Engineer: This target offers a binder a greasy groove between helices, lined with leucine, valine, proline and phenylalanine, with arginines and lysines around its rim. What does that ask of a nanobody?

Analyst: Two things at once. The middle calls for nonpolar side chains that fill the space without overfilling it, because burying greasy surface away from water is favorable. The rim calls for polar or acidic groups that can satisfy positive charge. The difficulty is doing both with the same few loops.

Engineer: The target is a DUF2867 domain-containing protein from Actinomycetes, and the binder is a VHH. Both are numbered sequentially along the chains shown, not by an antibody scheme.
Target sequence: MASPRARRVDVPETLLNSREFKDAHYMSAYELPARDARSVPPEEWGRATFEGAPAPLRGFLVLGWTQVLRLRLGPRSSGDHILGWHLSGPVSTQDESFDSLVLEGHSGSVATYNAVLAGGDSVVWATAVHFLRPAGNLLWRTAQPVHQLVVPALLKRAGRSLAPG
Starting nanobody: QVQLQESGGGSVQAGGSLTLSCAASGYTDTIIAMGWFRQAPGKENEGVAAIFIPGDTITYADSVKGRFTISRDNAKDTVYLRMNSLKPEDTAIYYCASLNIDGTLEELPVYWGQGTQVTVSS

This is the structural model for those sequences.
Amino acid sequence: MASPRARRVDVPETLLNSREFKDAHYMSAYELPARDARSVPPEEWGRATFEGAPAPLRGFLVLGWTQVLRLRLGPRSSGDHILGWHLSGPVSTQDESFDSLVLEGHSGSVATYNAVLAGGDSVVWATAVHFLRPAGNLLWRTAQPVHQLVVPALLKRAGRSLAPG
Amino acid sequence: QVQLQESGGGSVQAGGSLTLSCAASGYTDTIIAMGWFRQAPGKENEGVAAIFIPGDTITYADSVKGRFTISRDNAKDTVYLRMNSLKPEDTAIYYCASLNIDGTLEELPVYWGQGTQVTVSS
């Protein structure tokens, strides 16, 4: 039986007025079908996606984040960080259809938010990027093709690792 | 499947230079990144340098910028790490790794080699 695959979807409407997503220069969302996704906390989904990746992939991710996007990441393993991304709580919206967690990574040129949304029948990984300076557009355009390959693959892997036995 | 073989490690005094090479074989058309990682005793694995093939983007860890150069020979599926101005802190086992995308475009298999030792003495 084939594992569920993640697919690109529109960013959920309720996020568009959130502090993290409002007026973002780039937005994307990937949806993975997952029965009872809300039974797993969004932090566990976030850790399975980033920290559950194989060691070389985690290394490639950190190099790209810090050296292409110039993100100032925190500790790699900590209660309030996931592979260097700071956990800033649920998205700034009121929507009871999902539980959520925001991962933040910023530089002087970009502010980047990843929102993990655990709903009834799916997990959504949504990304917002704000260009704080004109250079932010160039940095993001360089990273964007890899981001668009990596996120759905990581989310699929995370779903496989969290699947009920 | 991709197989990776590192070579070029060895011992050198501080200030010296070494060049590592990593030859990839097998289904190399699916590689989307290649890079060097290192493992020093008692430390976690650290990314050193990488080439991301979409966009032809080269990256370096801050600790090696200006001293190390990564390059790729497209015709031979070989990646090099030229290491200059070596310091004792660079002592580690250096691993080549690849990030691939499979034929379904939904999986990111990773491969890495056996490693090559670099030792930099004071």

Analyst: Everything here, structures and outcomes alike, is computed from models and their interface scores, not measured at the bench.

Engineer: Start in CDR3, with I101G. Is binding lost with that replacement?

Analyst: Yes, predicted binding declines sharply, and the starting design remains the best design so far. Ile101 rests against the target's Leu149. Gly101 has no side chain to put there, and the model can't place it reliably. The likely reason is lost nonpolar contact.

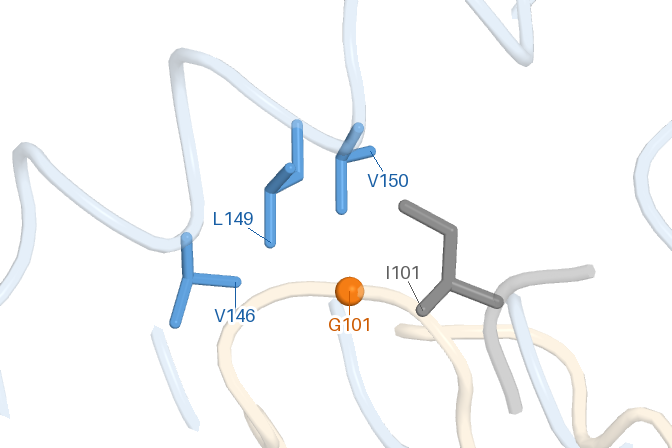
I101G laid onto the earlier design's pose, with the old side chain gray, the new residue orange and the target's Val146, Leu149 and Val150 blue. Only one of the repeated predictions is pictured each time, with dashes for its possible hydrogen bonds; the text counts only contacts that most of the models share.

Engineer: Further along CDR3 are two neighboring acids. I'm worried E106W with E107Y might wreck binding. Should I be?

Analyst: Yes, binding is predicted to worsen by a wide margin, so the pair is dropped. Glu106 forms salt bridges with the target's Arg5 and Lys156, and Glu107 with Lys156 and Arg160. Trp106 still lies against Arg5, but Tyr107 only grazes Ala153 and Arg160, and the binder's Val110 loses its contact with the target's Pro54. The lost charge pairing at 107 may be part of the cause, though the two replacements can't be separated here.

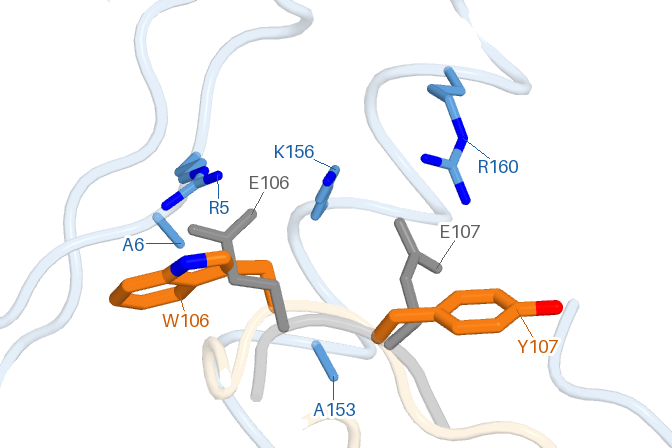
E106W and E107Y beside the target's Arg5, Ala6, Ala153, Lys156 and Arg160.

Engineer: Now CDR2, with T59S. What is the expected affinity change for that variant?

Analyst: A decrease, a plain one, and the starting design stands. Thr59 sits against the target's Gln67. Ser59 gives that up, and its side chain hydrogen-bonds to the backbone of Leu63 instead. Elsewhere, the binder's Glu107 loses its packing against Lys156. Serine lacks threonine's methyl group, so less contact surface is a plausible reason; the new hydrogen bond evidently doesn't make up for it in the prediction.

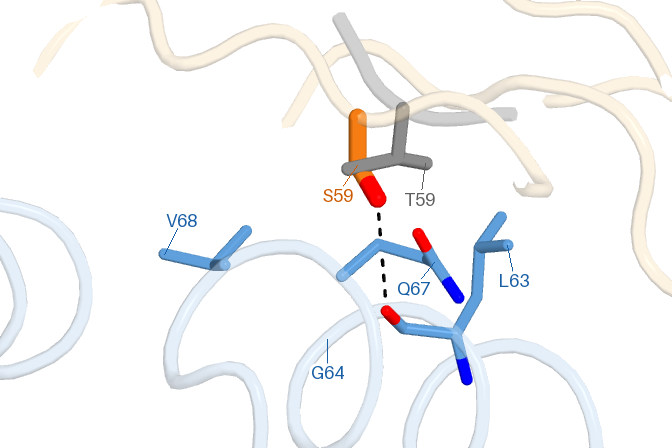
T59S near the target's Leu63, Gly64, Gln67 and Val68.

Engineer: Next, two small residues change together: G35I in CDR1 and A97L in CDR3. Is binding lost with this pair?

Analyst: Yes, a large decline is predicted, and the best design so far is unchanged. Both original residues lie by the target's Phe60: Gly35 just meets it, while Ala97 makes fuller contact. Neither Ile35 nor Leu97 can be placed with confidence. My inference is crowding, since both side chains grow in the same neighborhood, but the result doesn't say which one does the harm.

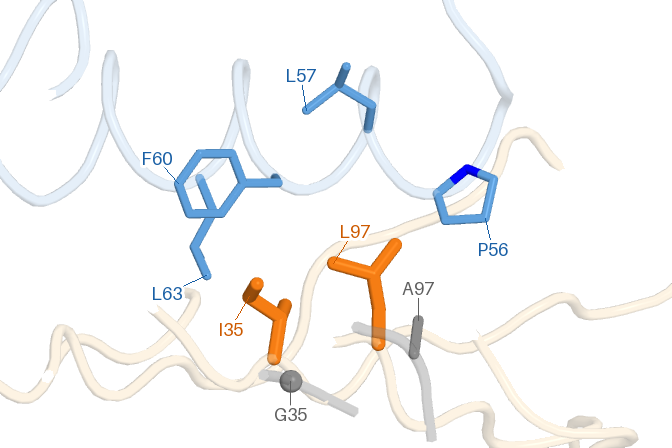
G35I and A97L near the target's Pro56, Leu57, Phe60 and Leu63.

Engineer: Back to position 106, with a single replacement: E106Q. I'm worried it might wreck binding. Should I be?

Analyst: No, it should enhance it. The variant is predicted to be better and becomes the best design so far. Glu106's salt bridges to the target's Arg5 and Lys156 go, but Gln106 keeps its contact with Arg5, and its side chain hydrogen-bonds to the backbone of Ala6. The binder's Ile32 also gains contact with Leu149, and the backbone of its Thr104 a hydrogen bond to Arg5. One plausible reason is that a neutral amide can hydrogen-bond without the cost of pulling a full charge out of water.

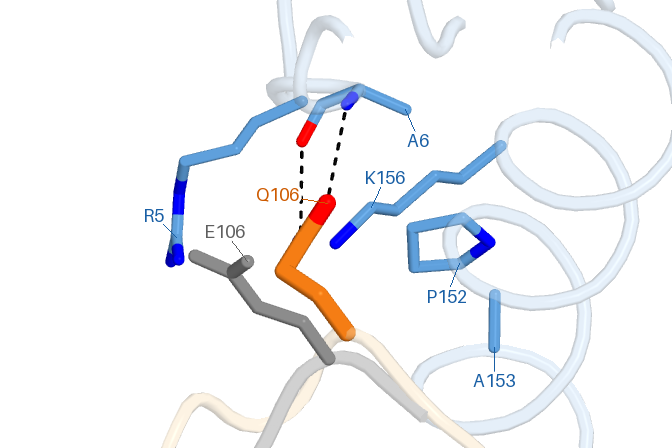
E106Q beside the target's Arg5, Ala6, Pro152, Ala153 and Lys156.

Engineer: So Gln106 is carried forward. Now two glycines are replaced at once: G55I in CDR2 and G103L in CDR3. What is the expected affinity change?

Analyst: An increase, and this becomes the best design so far. Neither glycine has a steady contact with the target. Ile55 settles against Thr142, Pro145 and Val146, while Leu103 only brushes Arg5 and Leu149. There are costs: the binder's Ile32, Pro54 and Thr57 lose contacts with Leu149, Val146 and Thr142 respectively. Ile55's new nonpolar contact is the more visible change, but the gain belongs to the pair until something separates them.

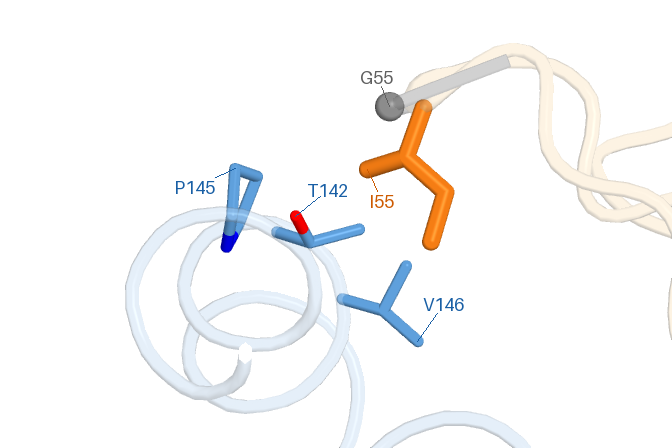
G55I beside the target's Thr142, Pro145 and Val146.

Engineer: With Gln106, Ile55 and Leu103 in place, consider L108F in CDR3. Is binding lost with this replacement?

Analyst: Yes, predicted binding declines plainly, and Leu108 stays. It nestles among the target's Leu57, Val150, Ala153 and Leu154. Phe108 keeps Val150 and Ala153 and reaches Leu149, but loses Leu57 and Leu154. Both side chains are nonpolar, so the probable problem is fit: the larger, flat ring seems to suit this pocket less well.

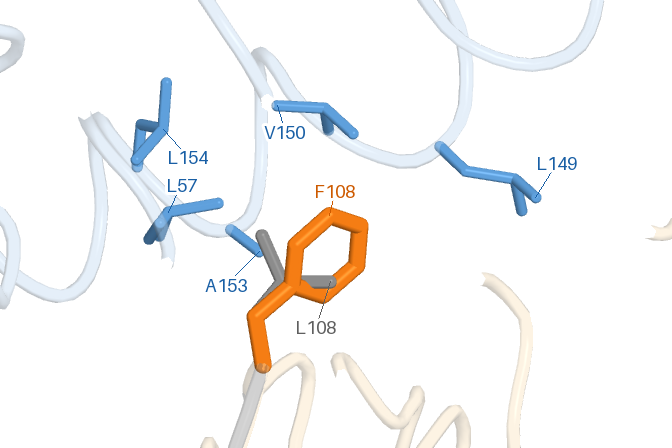
L108F among the target's Leu57, Leu149, Val150, Ala153 and Leu154.

Engineer: Position 101 again, this time with I101V. I'm worried it might wreck binding. Should I be?

Analyst: No, it seems to leave binding alone in the predictions, so the best design so far is kept. Ile101 now touches Leu149 only lightly, and so does Val101. The binder's Asp62 gains a hydrogen bond to the target's Gln67, while Leu108 loses Leu154. Valine is slightly smaller but still nonpolar, which probably explains why it is tolerated where glycine was not.

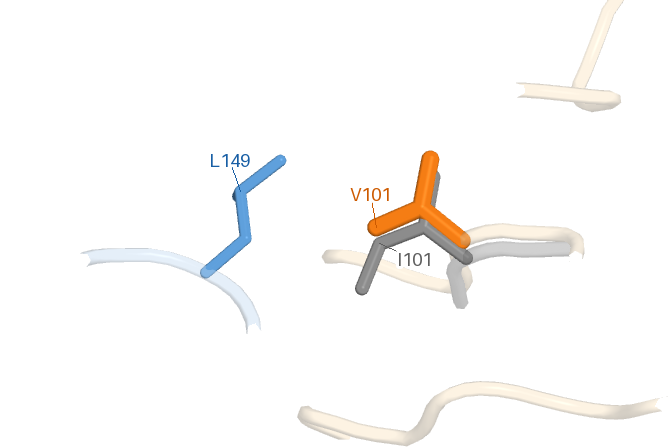
I101V beside the target's Leu149.

Engineer: Another pair: A50R in CDR2 and Q106W in CDR3. What is the expected affinity change for that variant?

Analyst: A decrease, and a large one, so the pair is not kept. Ala50 rests on the target's Phe60. Gln106 touches Arg5, Ala6, Pro152, Ala153 and Lys156, with its side-chain hydrogen bond to Ala6's backbone. The model finds no dependable placement for either Arg50 or Trp106. A long, charged side chain is an unlikely match for the space beside Phe60, and tryptophan can't replace glutamine's amide, but the blame can't be divided.

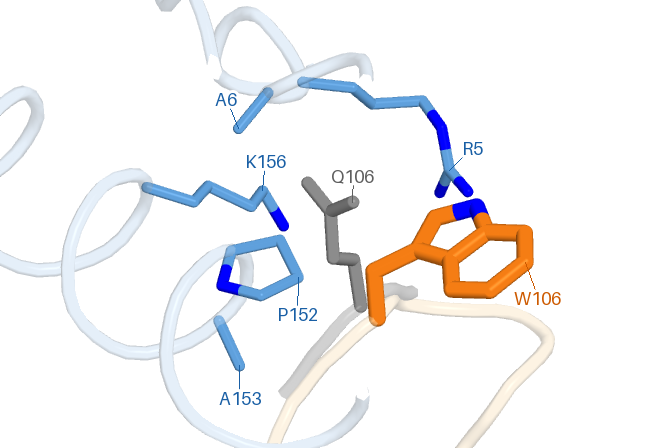
Q106W laid onto the earlier design's pose, near the target's Arg5, Ala6, Pro152, Ala153 and Lys156.

Engineer: Two nonpolar swaps now, A33V in CDR1 with F52M in CDR2. Is binding lost with these?

Analyst: Yes, a steep decline is predicted, and the best design so far holds. Val33 still sits against the target's Phe60, as Ala33 does. Phe52 normally covers Phe60 and Gly64, whereas Met52 moves to Val146. Ile55 then loses Thr142, Pro145 and Val146. The loss of aromatic contact with Phe60 may contribute, but neither replacement is tested alone.

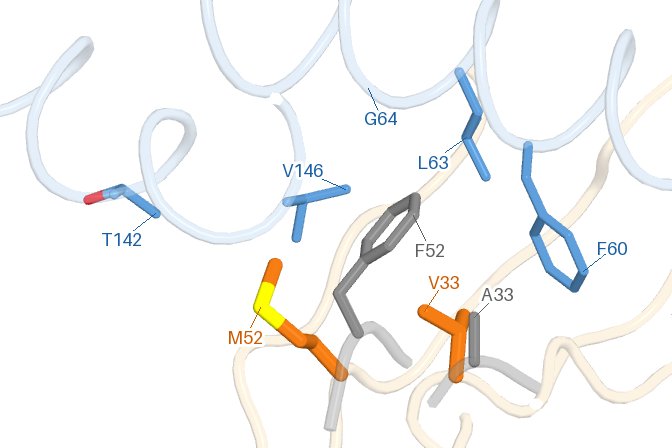
A33V and F52M near the target's Phe60, Leu63, Gly64, Thr142 and Val146.

Engineer: In CDR3, T104S comes with Q106E, which puts the original acid back. I'm worried this might wreck binding. Should I be?

Analyst: Yes, binding is predicted to worsen, plainly rather than drastically, so Thr104 and Gln106 remain. Ser104 keeps the backbone hydrogen bond to the target's Arg5. Glu106 keeps only its contact with Arg5, losing the hydrogen bond to Ala6 and the packing on Ala6, Pro152, Ala153 and Lys156. Leu108 also loses Leu154, while Asp62 gains a hydrogen bond to Gln67. This agrees with the earlier gain from E106Q, though T104S could still contribute.

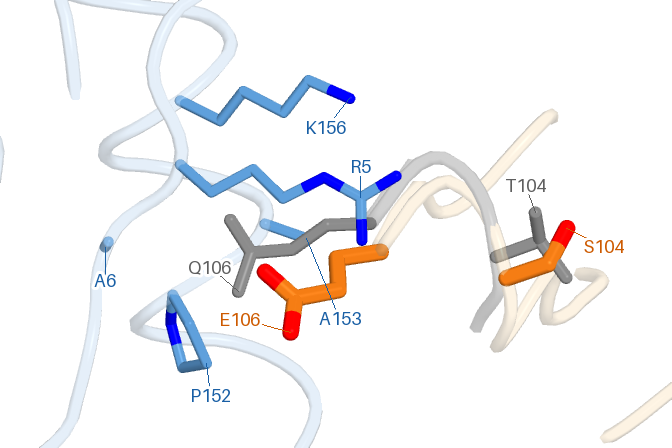
T104S and Q106E near the target's Arg5, Ala6, Pro152, Ala153 and Lys156.

Engineer: Consider G35W in CDR1 together with V110I in CDR3. What is the expected affinity change?

Analyst: A large decrease, leaving the best design so far as it was. Trp35 does gain contacts, lying on the target's Pro56 and Phe60 and hydrogen-bonding to Pro56's backbone. But the binder's Phe37 loses Gly59 and Phe60, and Phe52 trades Phe60 for Val146. Ile110 keeps Pro54 and Leu57 but not Pro56. The bulk at 35 probably displaces its neighbors, though V110I is not cleared.

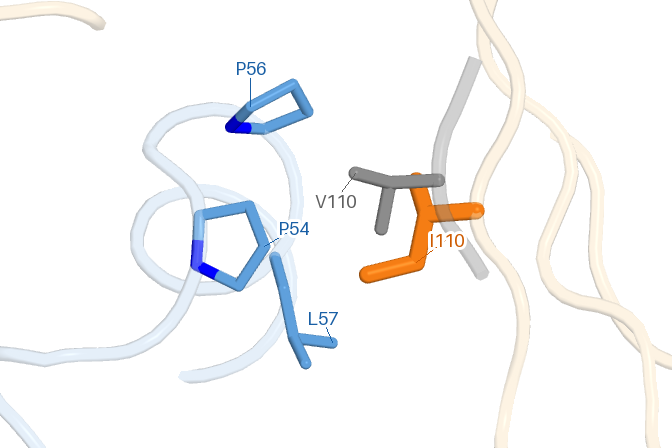
V110I beside the target's Pro54, Pro56 and Leu57.

Engineer: Then take position 35 by itself, with G35R. Is binding lost?

Analyst: Yes, predicted binding again falls a long way, and Gly35 stays. This time nothing else changes, so the loss belongs to position 35. Arg35 skims Pro56, Gly59, Phe60 and Leu63 without settling. Phe37 loses Gly59 and Phe60, and Phe52 loses Gly64, while Ile101 firms up against Leu149. A large side chain here seems to cost more contact than it brings.

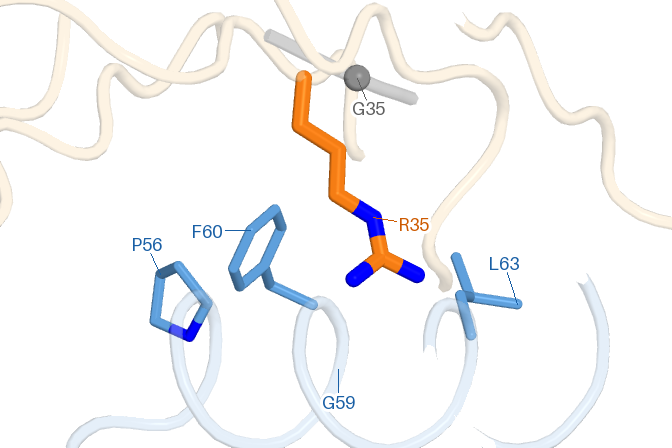
G35R near the target's Pro56, Gly59, Phe60 and Leu63.

Engineer: Two CDR3 changes: S98A and L108Y. I'm worried they might wreck binding. Should I be?

Analyst: Yes, a plain worsening is predicted, so neither is adopted. Ser98 and Ala98 both make only slight contact with the target's Phe60. Tyr108 keeps Leu57, Ala153 and Leu154 and adds Pro54 and Arg157, but loses Val150. Leu103's backbone also gains a hydrogen bond to Arg5. More contacts, then, but no better result. A bulky ring fitting poorly at 108 would match the L108F result, although S98A comes along here.

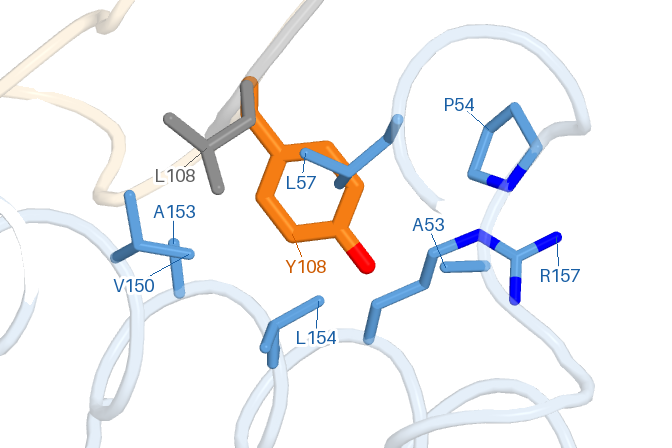
L108Y near the target's Ala53, Pro54, Leu57, Val150, Ala153, Leu154 and Arg157.

Engineer: Position 52 in CDR2 again, alone this time: F52W. What is the expected affinity change?

Analyst: None to speak of, so Phe52 is retained. Trp52 keeps Phe52's contacts with the target's Phe60 and Gly64 and adds Val146, while Asp62 gains a hydrogen bond to Gln67. Both side chains are large and aromatic, which probably explains the tolerance. Why the extra contacts bring no predicted gain is not clear from the model.

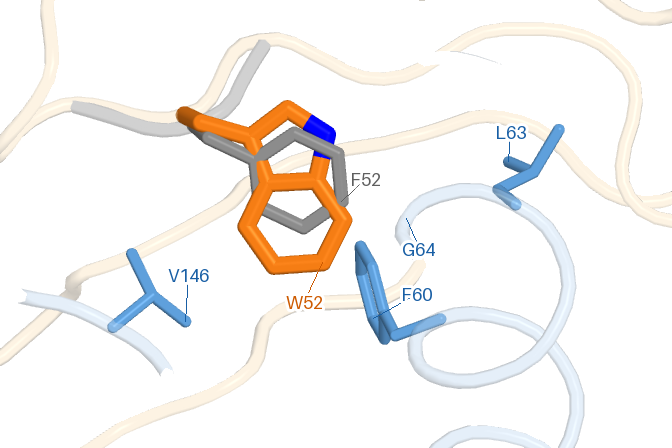
F52W near the target's Phe60, Leu63, Gly64 and Val146.

Engineer: Now I55T, which puts a more polar side chain in CDR2. Is binding lost with it?

Analyst: No, it's predicted to be preserved, and Ile55 stays by default. Thr55 gives up Val146 but keeps Thr142 and Pro145, and its side chain hydrogen-bonds to Thr142's backbone. The binder's Thr57 also regains contact with Thr142. The hydrogen bond may offset the smaller nonpolar surface.

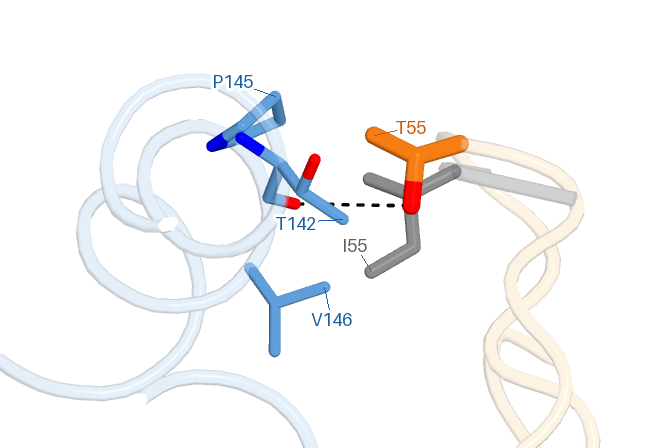
I55T beside the target's Thr142, Pro145 and Val146.

Engineer: And the other half of that earlier pair, in CDR3: L103Q. I'm worried it might wreck binding. Should I be?

Analyst: No, it seems to leave predicted binding alone, and the best design so far is unchanged. Leu103 and Gln103 both touch the target's Arg5 and Leu149 only in passing. With so little contact, the side chain's polarity probably matters little. This doesn't show what restoring glycine would do, so the credit for the earlier pair remains shared.

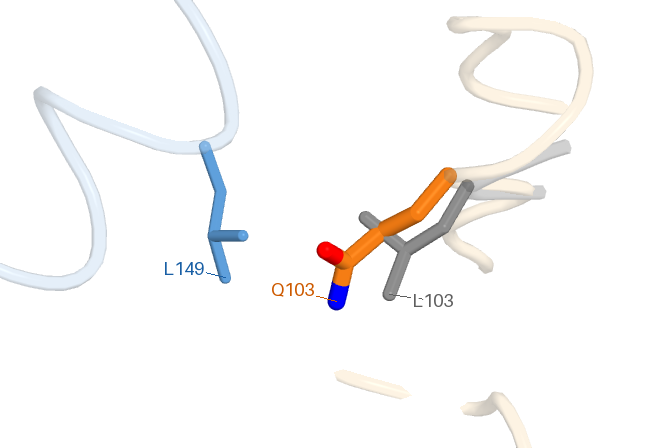
L103Q beside the target's Leu149.

Engineer: In CDR1, A33T. What is the expected affinity change for that variant?

Analyst: None to speak of, so Ala33 stays. Thr33 still rests on the target's Phe60. Around it, Phe37 loses Gly59 and Phe60, and Leu108 loses Leu57. In return, Asp62 hydrogen-bonds to Gln67, Ala97 reaches Pro56, and Trp112 meets the target's Ala55. These gains and losses may roughly cancel.

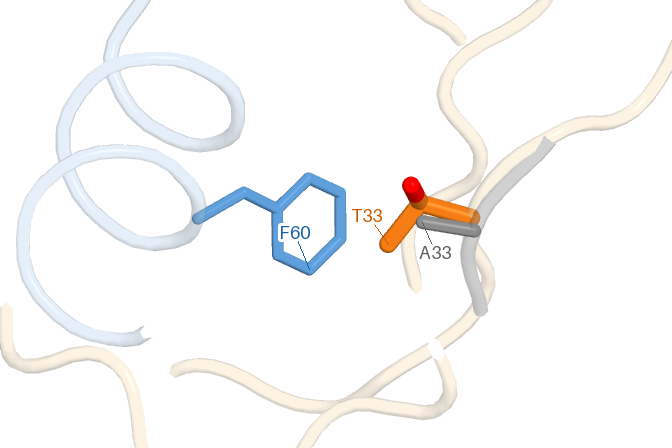
A33T beside the target's Phe60.

Engineer: Which design comes out on top overall?

Analyst: The starting design plus E106Q, G55I and G103L. It is predicted to be far better than the start, with a confidently modelled interface. Whether it really binds is unknown.
Final nanobody: QVQLQESGGGSVQAGGSLTLSCAASGYTDTIIAMGWFRQAPGKENEGVAAIFIPIDTITYADSVKGRFTISRDNAKDTVYLRMNSLKPEDTAIYYCASLNIDLTLQELPVYWGQGTQVTVSS

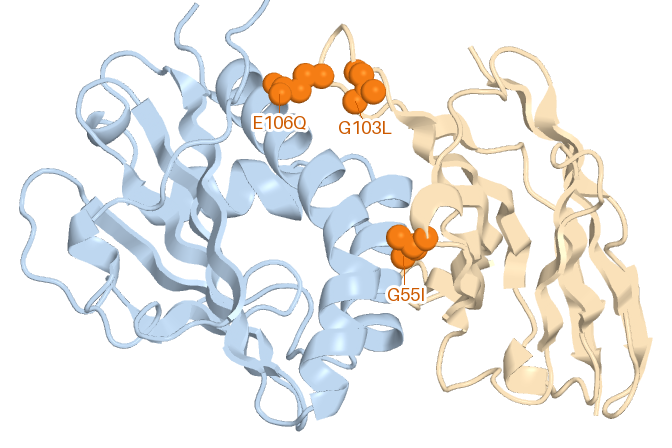
The whole final complex, with the target pale blue, the binder pale orange and the side chains that differ from the start shown as orange spheres.

Engineer: So what does this target want from a binder?

Analyst: The predictions favor a close nonpolar fit in the center. Around the target's Phe60, keep position 35 as glycine: arginine alone is costly, and both pairs with a larger residue there do badly. Ala33 tolerates threonine. Ala50 and Ala97 also fare badly when enlarged, but only in pairs, so keeping them small is a cautious choice. Position 52 wants a large aromatic, phenylalanine or tryptophan; methionine is doubtful.

In CDR3, position 108 favors leucine over phenylalanine, and probably over tyrosine. Position 101 needs a branched nonpolar side chain, isoleucine or valine, not glycine. Val110 also lines the groove, but its only replacement came alongside G35W, so its tolerance is unknown.

At the charged edge, the predictions favor glutamine at 106, where it can reach Ala6's backbone as well as Arg5. Keep Glu107 for its salt bridges to Lys156 and Arg160, though its importance was never isolated. In CDR2, keep Thr59 rather than serine, and use isoleucine or threonine at 55 to meet Thr142 and Pro145. Position 103 accepts leucine or glutamine.

Above all, avoid bulk where the fit is already tight, and don't judge a replacement by its number of contacts: several variants gain some and are still predicted to be no better, or worse.